# Side-chain replacements in an antibody Fv against a DUF427 domain-containing protein

The target is a DUF427 domain-containing protein: MAKAVWKGATLAESDRYEVVEGNVYFPPEALNQAYFQPSDTHTVCGWKGTASYYPIVVNGEVNRDAAWYYPDPKPAAANIKGYVAFWRGVQVTR

The starting Fv, numbered sequentially along each chain: VH: QVQLVQSGAEVKKPGASVKVSCKAFGYSFSYYYMHWVRQAPGQGLEWVGWISLHSGVTNYAQKFQGRVTMTRDTSISTAYMELSRLRSDDTAVYYCARYEVFRNHLGIWGQGTMVTVSS VL: DIQMTQSPSSVSASVGDRVTIACRASESIGTKLNWYQQRPGKAPQLLIYAASTLHSGVPSRFSGSGSGTDFTLTINSLQPEDFATYYCQQITLSQVTFGGGTKLEIK

Here is the predicted structure of the unmutated complex.
Amino acid sequence: MAKAVWKGATLAESDRYEVVEGNVYFPPEALNQAYFQPSDTHTVCGWKGTASYYPIVVNGEVNRDAAWYYPDPKPAAANIKGYVAFWRGVQVTR
Amino acid sequence: QVQLVQSGAEVKKPGASVKVSCKAFGYSFSYYYMHWVRQAPGQGLEWVGWISLHSGVTNYAQKFQGRVTMTRDTSISTAYMELSRLRSDDTAVYYCARYEVFRNHLGIWGQGTMVTVSS
Amino acid sequence: DIQMTQSPSSVSASVGDRVTIACRASESIGTKLNWYQQRPGKAPQLLIYAASTLHSGVPSRFSGSGSGTDFTLTINSLQPEDFATYYCQQITLSQVTFGGGTKLEIK
């Protein structure tokens, strides 16, 4: 069971997840999307593709770019397509 | 199977209210936002507003502010839109649609509910 | 509010034709532009999101392009089932705006 928590809110919880480069990637169906907002922030990873970044909002507090995912990954990262990982103070346990 | 099933057609008189329901199947209802969109006969699509199914927080299009109320009952996975002080130009098909934050789209739509307002 | 202008409002074309539909936003929306197909008597269906990404199950004859204010939906090799009205849409948490629609009639 993997779990992601920020400021007391469970952002994701799943028995099914992937681990890539030490990061836990949650399937999209395990996410409470009410804690996220759209964003235009992107970065390029040479072998995974282009990551999209999303803010997390809990009780009006914003954690900018605290979640990322690959909507259209390169073939070597196909197993994490649409899966979401967290950083920037989000507590992830497995 | 993921789907949204709406309540049946309604006929109302001017000045009345209507409440349309939208029941969700096959996914974690409270994890999403629900949008409402209407379409008058022969016309285009018009956004009415959204509700966070988790928190109940709403955002309404300015045109409907003060006349629309969106609610949900998470225990039966059902969203509601109520429109008050109806007038003939509120005659339309009303759709619910599930919003996905990460794809920023309305990917799942209800079948629509025809609301007719006539004297 | 952001206004979305579609052109043309209607088009007649034959099976096998290439059809192009334009959508213009009154201010830059980046790539936050979706396309929907609505067949007569049916709910809208998502075709394209993020300006150019095909939704699951959408035939490859559909494509989208553009960013900022100018966007295009293209249908290559038009099929009989493509008779429908097409809507562009910008969408944010603060507002959602649809274009006026383009009715595609097949001759």

All structures and effects on binding described here are computational predictions, not measurements.

1. Heavy F102L, in CDR-H3, is predicted to improve binding over the starting design. The phenylalanine lies against target L31, Q33, F36, Y54, Y69 and V84, a largely hydrophobic group. In this model the leucine packs against target L31 and Y54, and the backbone hydrogen bonds to target Y54 and Y69 persist. An aromatic ring appears unnecessary here, and a smaller, branched side chain may settle more easily, though the contacts alone do not explain the gain. The replacement is carried forward.

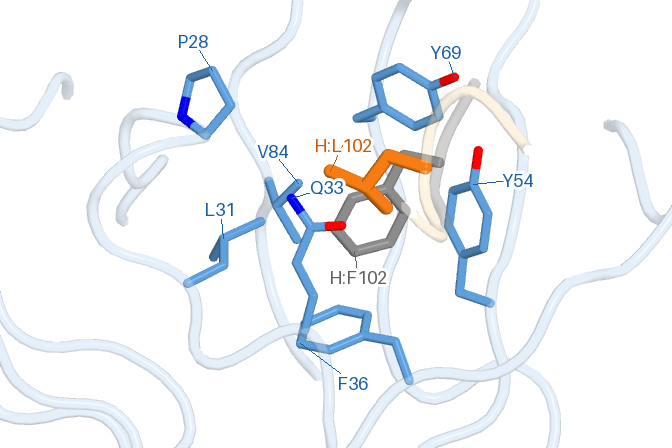
Heavy F102L among target L31, Q33, F36, Y54, Y69 and V84, with the old side chain in gray, the new one in orange and target residues in blue. Dashes in these pictures mark polar contacts in a single prediction; the description keeps to bonds found in a majority of the models.

2. Light L93H, in CDR-L3, is expected to reduce affinity sharply relative to the best design so far. The leucine rests on target Q37 and P38, whereas the histidine variant cannot be placed reliably on the target. A proline ring offers a nonpolar surface, which probably suits an aliphatic partner better than a polar imidazole. Leucine stays.

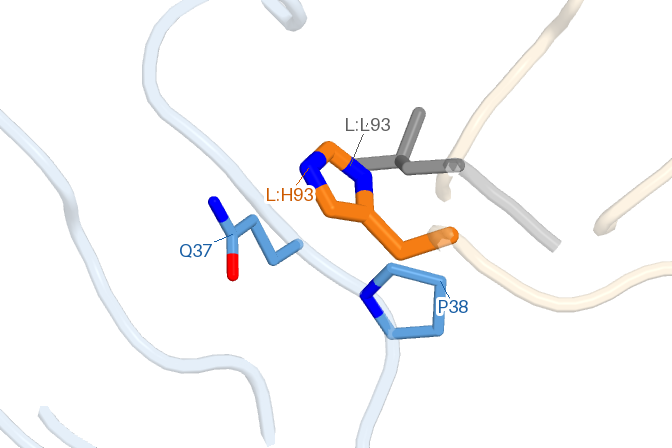
Light L93H beside target Q37 and P38.

3. With heavy Y99G, in CDR-H3, computed binding goes down steeply. The tyrosine only grazes target P38, yet without it the model finds no dependable arrangement of the complex. So marginal a contact does not account for the loss. The large side chain may brace CDR-H3 from within, while glycine would leave a gap and loosen the backbone. The variant is set aside.

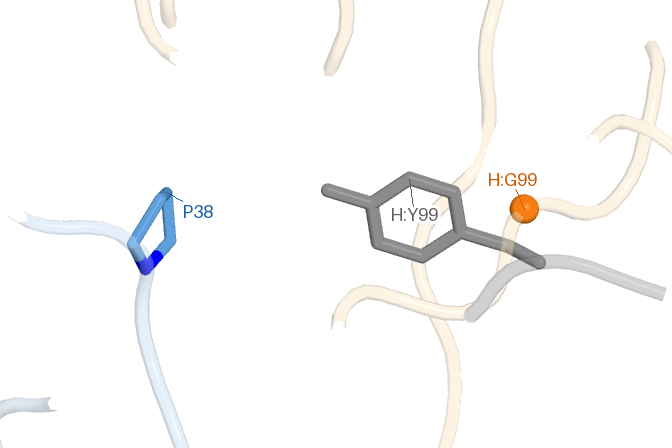
Heavy Y99G with target P38.

4. Heavy S30I, in CDR-H1, is expected to hurt binding badly. The serine sits at the fringe of the interface, just brushing target N32 and A34. The isoleucine variant has no well-defined binding mode, so its contacts cannot be read. One possibility is that a larger side chain disturbs this part of the loop, next to heavy Y31 and its main-chain hydrogen bonds with the target. Serine is retained.

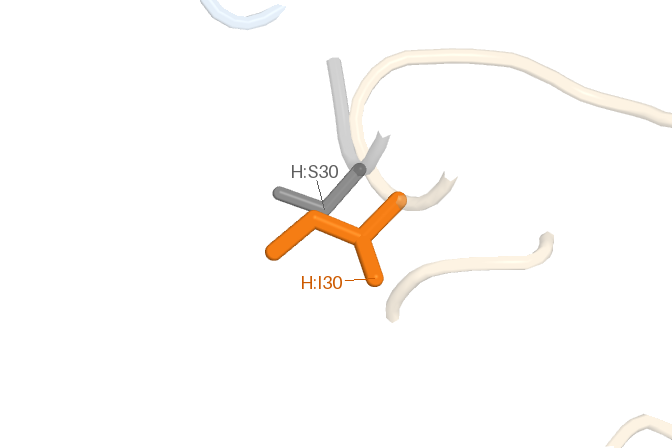
Heavy S30I, with no target residue near enough to be drawn.

5. The variant with heavy H54Q, in CDR-H2, is predicted to bind better. The histidine hydrogen-bonds to target N32 and Y35 and packs against target A34 and Y35. Glutamine keeps the packing, although neither hydrogen bond appears in this model. Elsewhere, heavy Y33 gains a hydrogen bond to the backbone of target F36 and heavy L102 gains packing with target Y69, while heavy V101 loses its packing with target Q33. The benefit may therefore come from a flexible polar residue allowing the neighbouring loops to seat better. This variant becomes the best design so far.

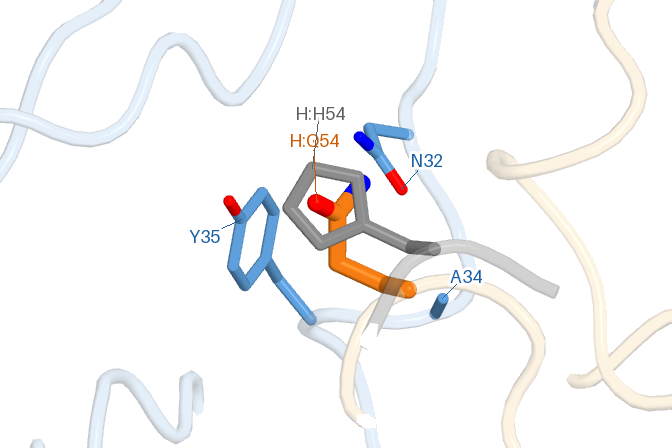
Heavy H54Q next to target N32, A34 and Y35.

6. Heavy Y33M/S52Y, which alters CDR-H1 and CDR-H2 together, is predicted to impair binding severely. Beforehand, heavy Y33 packs against target A34 and hydrogen-bonds to the backbone of target F36, while heavy S52 lies just within reach of target A34. Afterwards, the position of the Fv is uncertain. Methionine lacks the tyrosine's hydroxyl, and a new ring at heavy 52 could crowd the target, but the two effects cannot be separated. Neither replacement is kept.

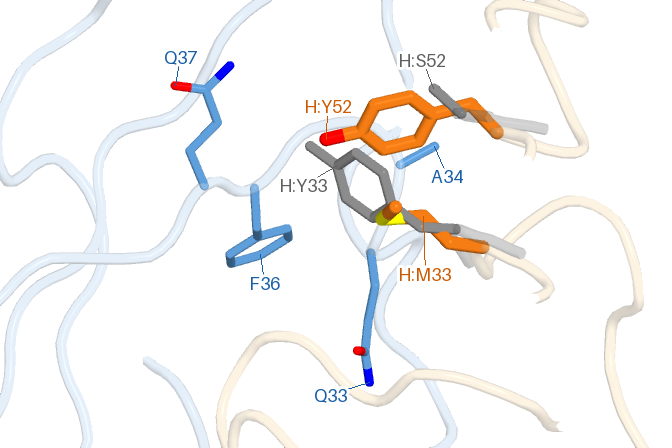
Heavy Y33M/S52Y with target Q33, A34, F36 and Q37.

7. Heavy L102M is expected to reduce affinity. In the best design so far, the leucine contacts target F36, Y54 and Y69, and its backbone hydrogen-bonds to target Q33, Y54 and Y69. Methionine packs against target L31, Q33, F36 and Y54, and heavy V101 regains its packing with target Q33. Of the backbone bonds at heavy 102, however, only that to target Q33 survives. The longer, unbranched chain seems to find hydrophobic contact at the cost of aligning the main chain with the target tyrosines. Leucine remains.

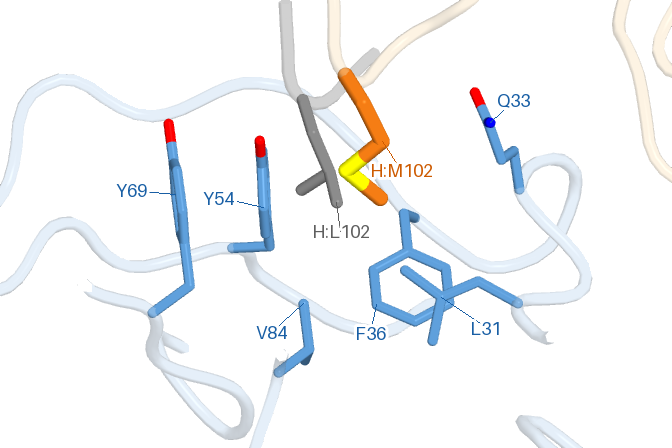
Heavy L102M among target L31, Q33, F36, Y54, Y69 and V84.

8. Computed binding falls a long way with heavy Q54L. Both glutamine and leucine lie against target A34 and Y35, so the contacts offer no direct explanation. Histidine and glutamine can each form hydrogen bonds with the target or with water, and leucine cannot. This suggests that the position needs polarity as well as packing, and glutamine is kept.

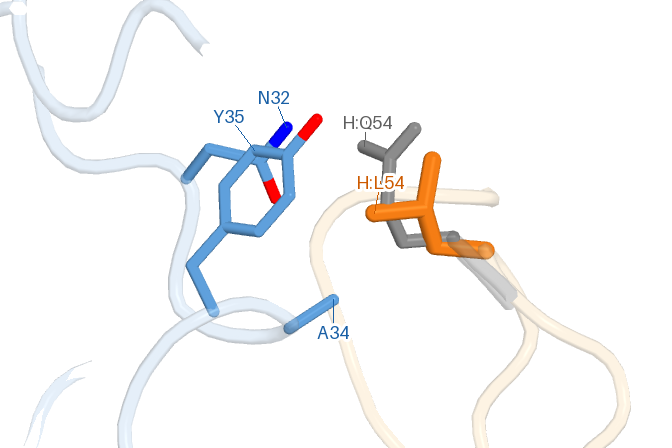
Heavy Q54L next to target N32, A34 and Y35.

9. The variant carrying heavy S30N/V101L is predicted to bind far worse. Heavy S30 makes only glancing contact with target N32 and A34. Heavy V101 is central, with a backbone hydrogen bond to target Q33 and packing against target F36, Q37, P38 and Y54. With both side chains enlarged, no trustworthy model of the complex emerges. This variant alone cannot show how the loss divides between the replacements, and both are dropped.

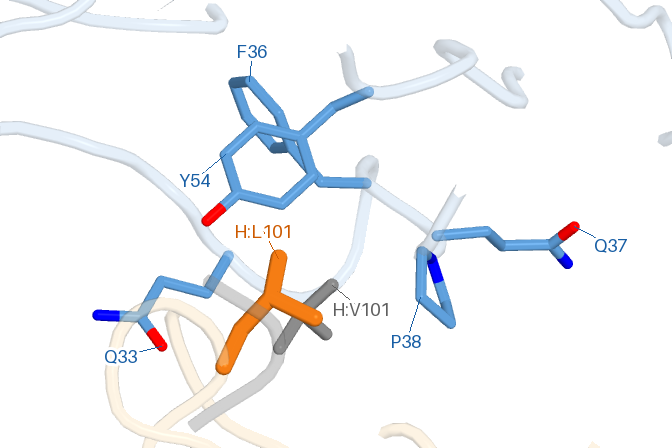
Heavy V101L with target Q33, F36, Q37, P38 and Y54.

10. Heavy Y32I, in CDR-H1, is expected to hurt binding greatly. The tyrosine lies against target Q33, and the isoleucine variant cannot be positioned with any certainty. A flat ring can give a glutamine side chain a broad surface to rest on, which the shorter, branched isoleucine probably cannot supply. The ring may also help to shape its own loop. Tyrosine stays.

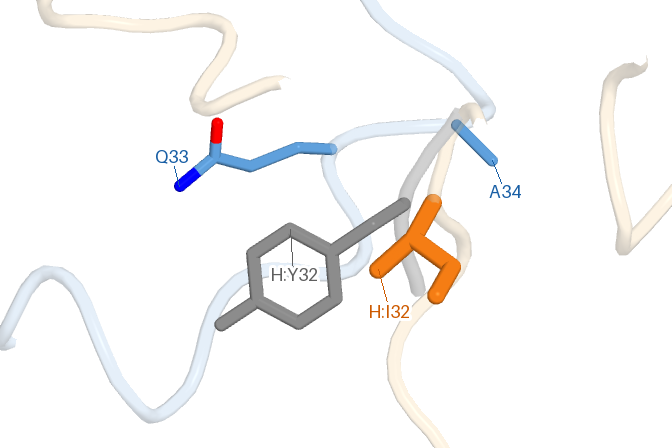
Heavy Y32I near target Q33 and A34, with the variant laid onto the earlier design's pose.

11. Heavy V101I is predicted to impair binding strongly, although it adds just one methylene group. Isoleucine preserves the backbone hydrogen bond to target Q33 and the packing with target F36, Q37 and P38, but it exchanges contact with target Y54 for packing against target Q33. The adjacent heavy L102 also loses its backbone hydrogen bond to target Y54. The space seems closely matched to valine, so that extra bulk nudges the loop away from that tyrosine. Valine is retained.

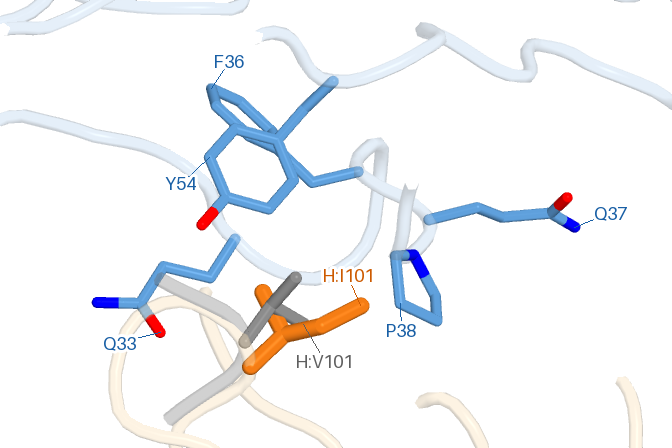
Heavy V101I among target Q33, F36, Q37, P38 and Y54.

12. Heavy Y31H/S52N, in CDR-H1 and CDR-H2, is expected to enhance affinity greatly. Histidine keeps the tyrosine's packing with target L31 and N32 and its main-chain hydrogen bonds with target Q33 and A34, and it adds a hydrogen bond to the backbone of target L31. Where serine scarcely reaches target A34, asparagine packs against it and hydrogen-bonds to its backbone. Both new side chains thus supply partners for the target's main chain, a plausible source of the gain, though neither can be credited alone. The pair is carried forward.

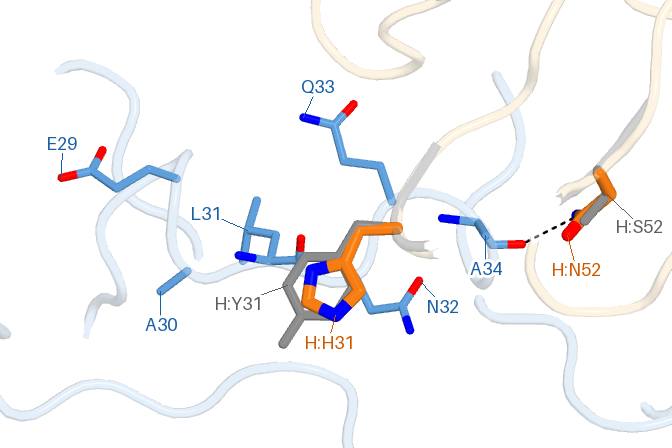
Heavy Y31H/S52N along target E29, A30, L31, N32, Q33 and A34.

13. Computed binding goes down with heavy Y33Q. The tyrosine packs against target A34 and hydrogen-bonds to the backbone of target F36, whereas the glutamine makes no lasting contact with the target. Heavy L102 also loses packing with target Q33. Glutamine can form hydrogen bonds, but it probably lacks the reach and rigidity to place a donor where the tyrosine holds its hydroxyl. The best design so far is unchanged.

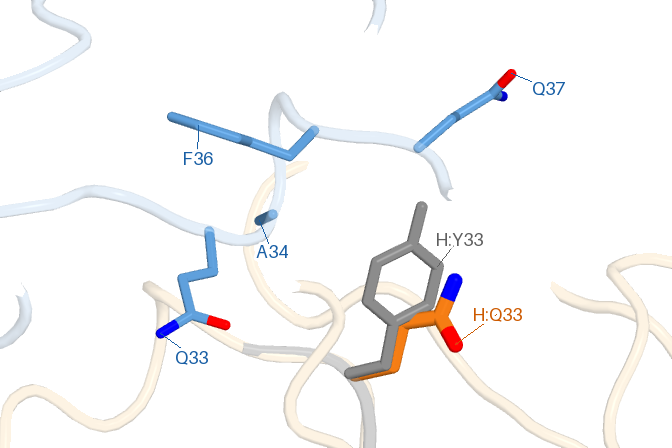
Heavy Y33Q with target Q33, A34, F36 and Q37.

14. Heavy V101L, now on its own, is expected to reduce affinity. Leucine retains the backbone hydrogen bond to target Q33 and the contacts with target F36, Q37 and Y54, but it gives up target P38. The effect spreads, as heavy Y33 stops packing against target A34 and heavy L102 against target Y69. As with isoleucine, a side chain larger than valine appears to unseat its neighbours. The replacement is not adopted.

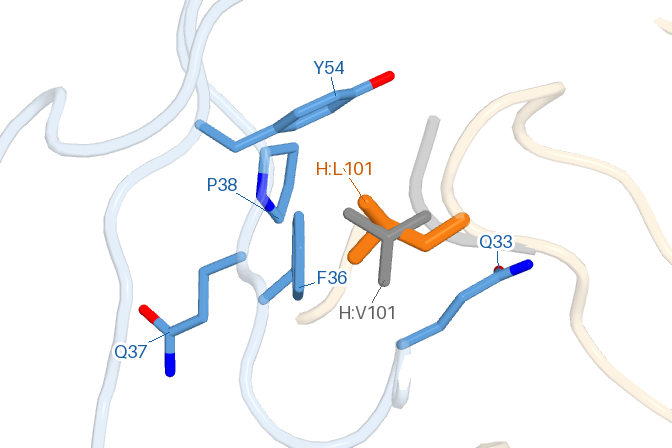
Heavy V101L among target Q33, F36, Q37, P38 and Y54.

15. The heavy Y33H variant is predicted to bind worse. Histidine only skims target A34, against which the tyrosine packs, and the hydrogen bond to the backbone of target F36 is gone. A polar aromatic ring does not seem to be enough. Taken with the glutamine variant, this points to a need for the full length of tyrosine, which stays.

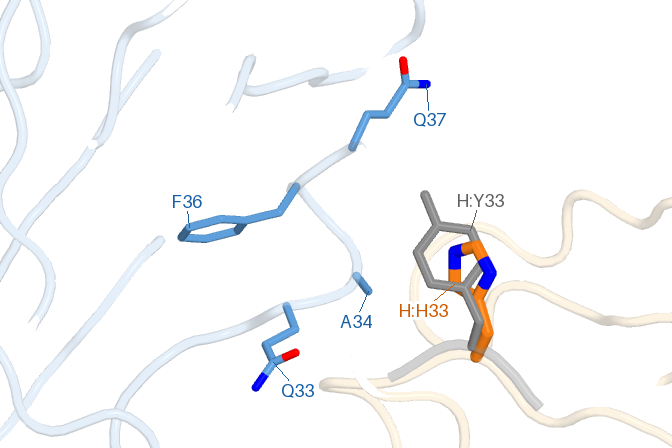
Heavy Y33H with target Q33, A34, F36 and Q37.

16. Heavy Y99F leaves computed binding about the same. The tyrosine's faint contact with target P38 disappears, and phenylalanine makes no consistent contact of its own. The hydroxyl therefore looks dispensable. The contrast with glycine supports the idea that the ring matters for the antibody's own structure. With no clear advantage to the replacement, tyrosine is kept.

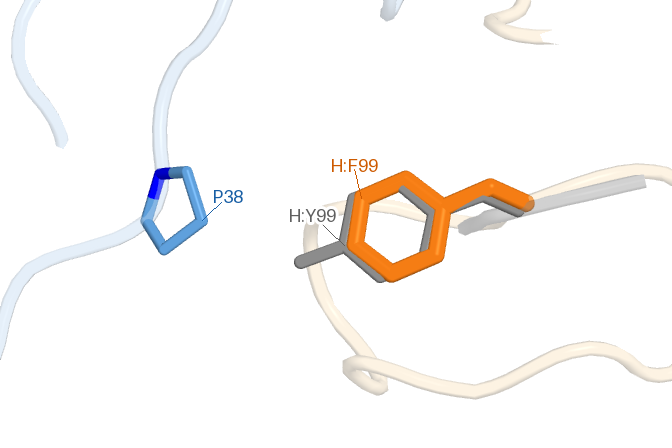
Heavy Y99F with target P38.

The best design overall is variant 12, which carries heavy Y31H/S52N/H54Q/F102L. It is predicted to bind far better than the starting design, and its interface is modelled with confidence.

Its sequence is: VH: QVQLVQSGAEVKKPGASVKVSCKAFGYSFSHYYMHWVRQAPGQGLEWVGWINLQSGVTNYAQKFQGRVTMTRDTSISTAYMELSRLRSDDTAVYYCARYEVLRNHLGIWGQGTMVTVSS VL: DIQMTQSPSSVSASVGDRVTIACRASESIGTKLNWYQQRPGKAPQLLIYAASTLHSGVPSRFSGSGSGTDFTLTINSLQPEDFATYYCQQITLSQVTFGGGTKLEIK

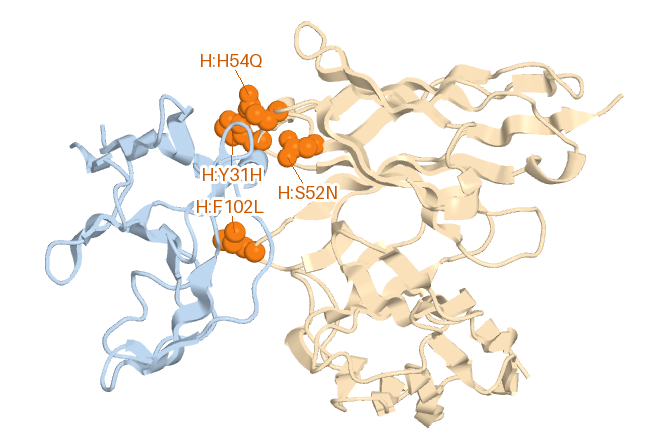
The whole final complex, with the target in pale blue, the binder in pale orange and the side chains that differ from the start as orange spheres.

The predictions favor a binder that follows the target from L31 to D40, pairing with its exposed backbone and fitting compact side chains against the hydrophobic surface alongside. CDR-H3 provides that fit. Heavy 101 does best as valine, against target F36, Q37, P38 and Y54. Heavy 102 does best as leucine, which in the final model reaches target L31, Q33, F36, Y54, Y69 and V84 while its backbone hydrogen-bonds to both tyrosines.

Around this core, the favored side chains are hydrogen-bonding ones of suitable length. Heavy H31 and N52, assessed only as a pair, bond to the backbone of target L31 and A34 respectively, and heavy Y33 reaches the backbone of target F36. Heavy Q54 lies on target A34 and Y35 and, in the final model, bonds to target N32. Heavy Y32 covers target Q33, and light L93 covers target Q37 and P38. Light K32 forms a salt bridge with target D40, though no variant tests its importance.

The predictions argue against enlarging heavy 101, placing methionine at heavy 102, shortening heavy 33, putting an aliphatic residue at heavy 32 or 54, or putting histidine at light 93. They also call for care where direct contact is slight: heavy 30 is best left as a small serine, and heavy 99 as an aromatic residue, with or without its hydroxyl.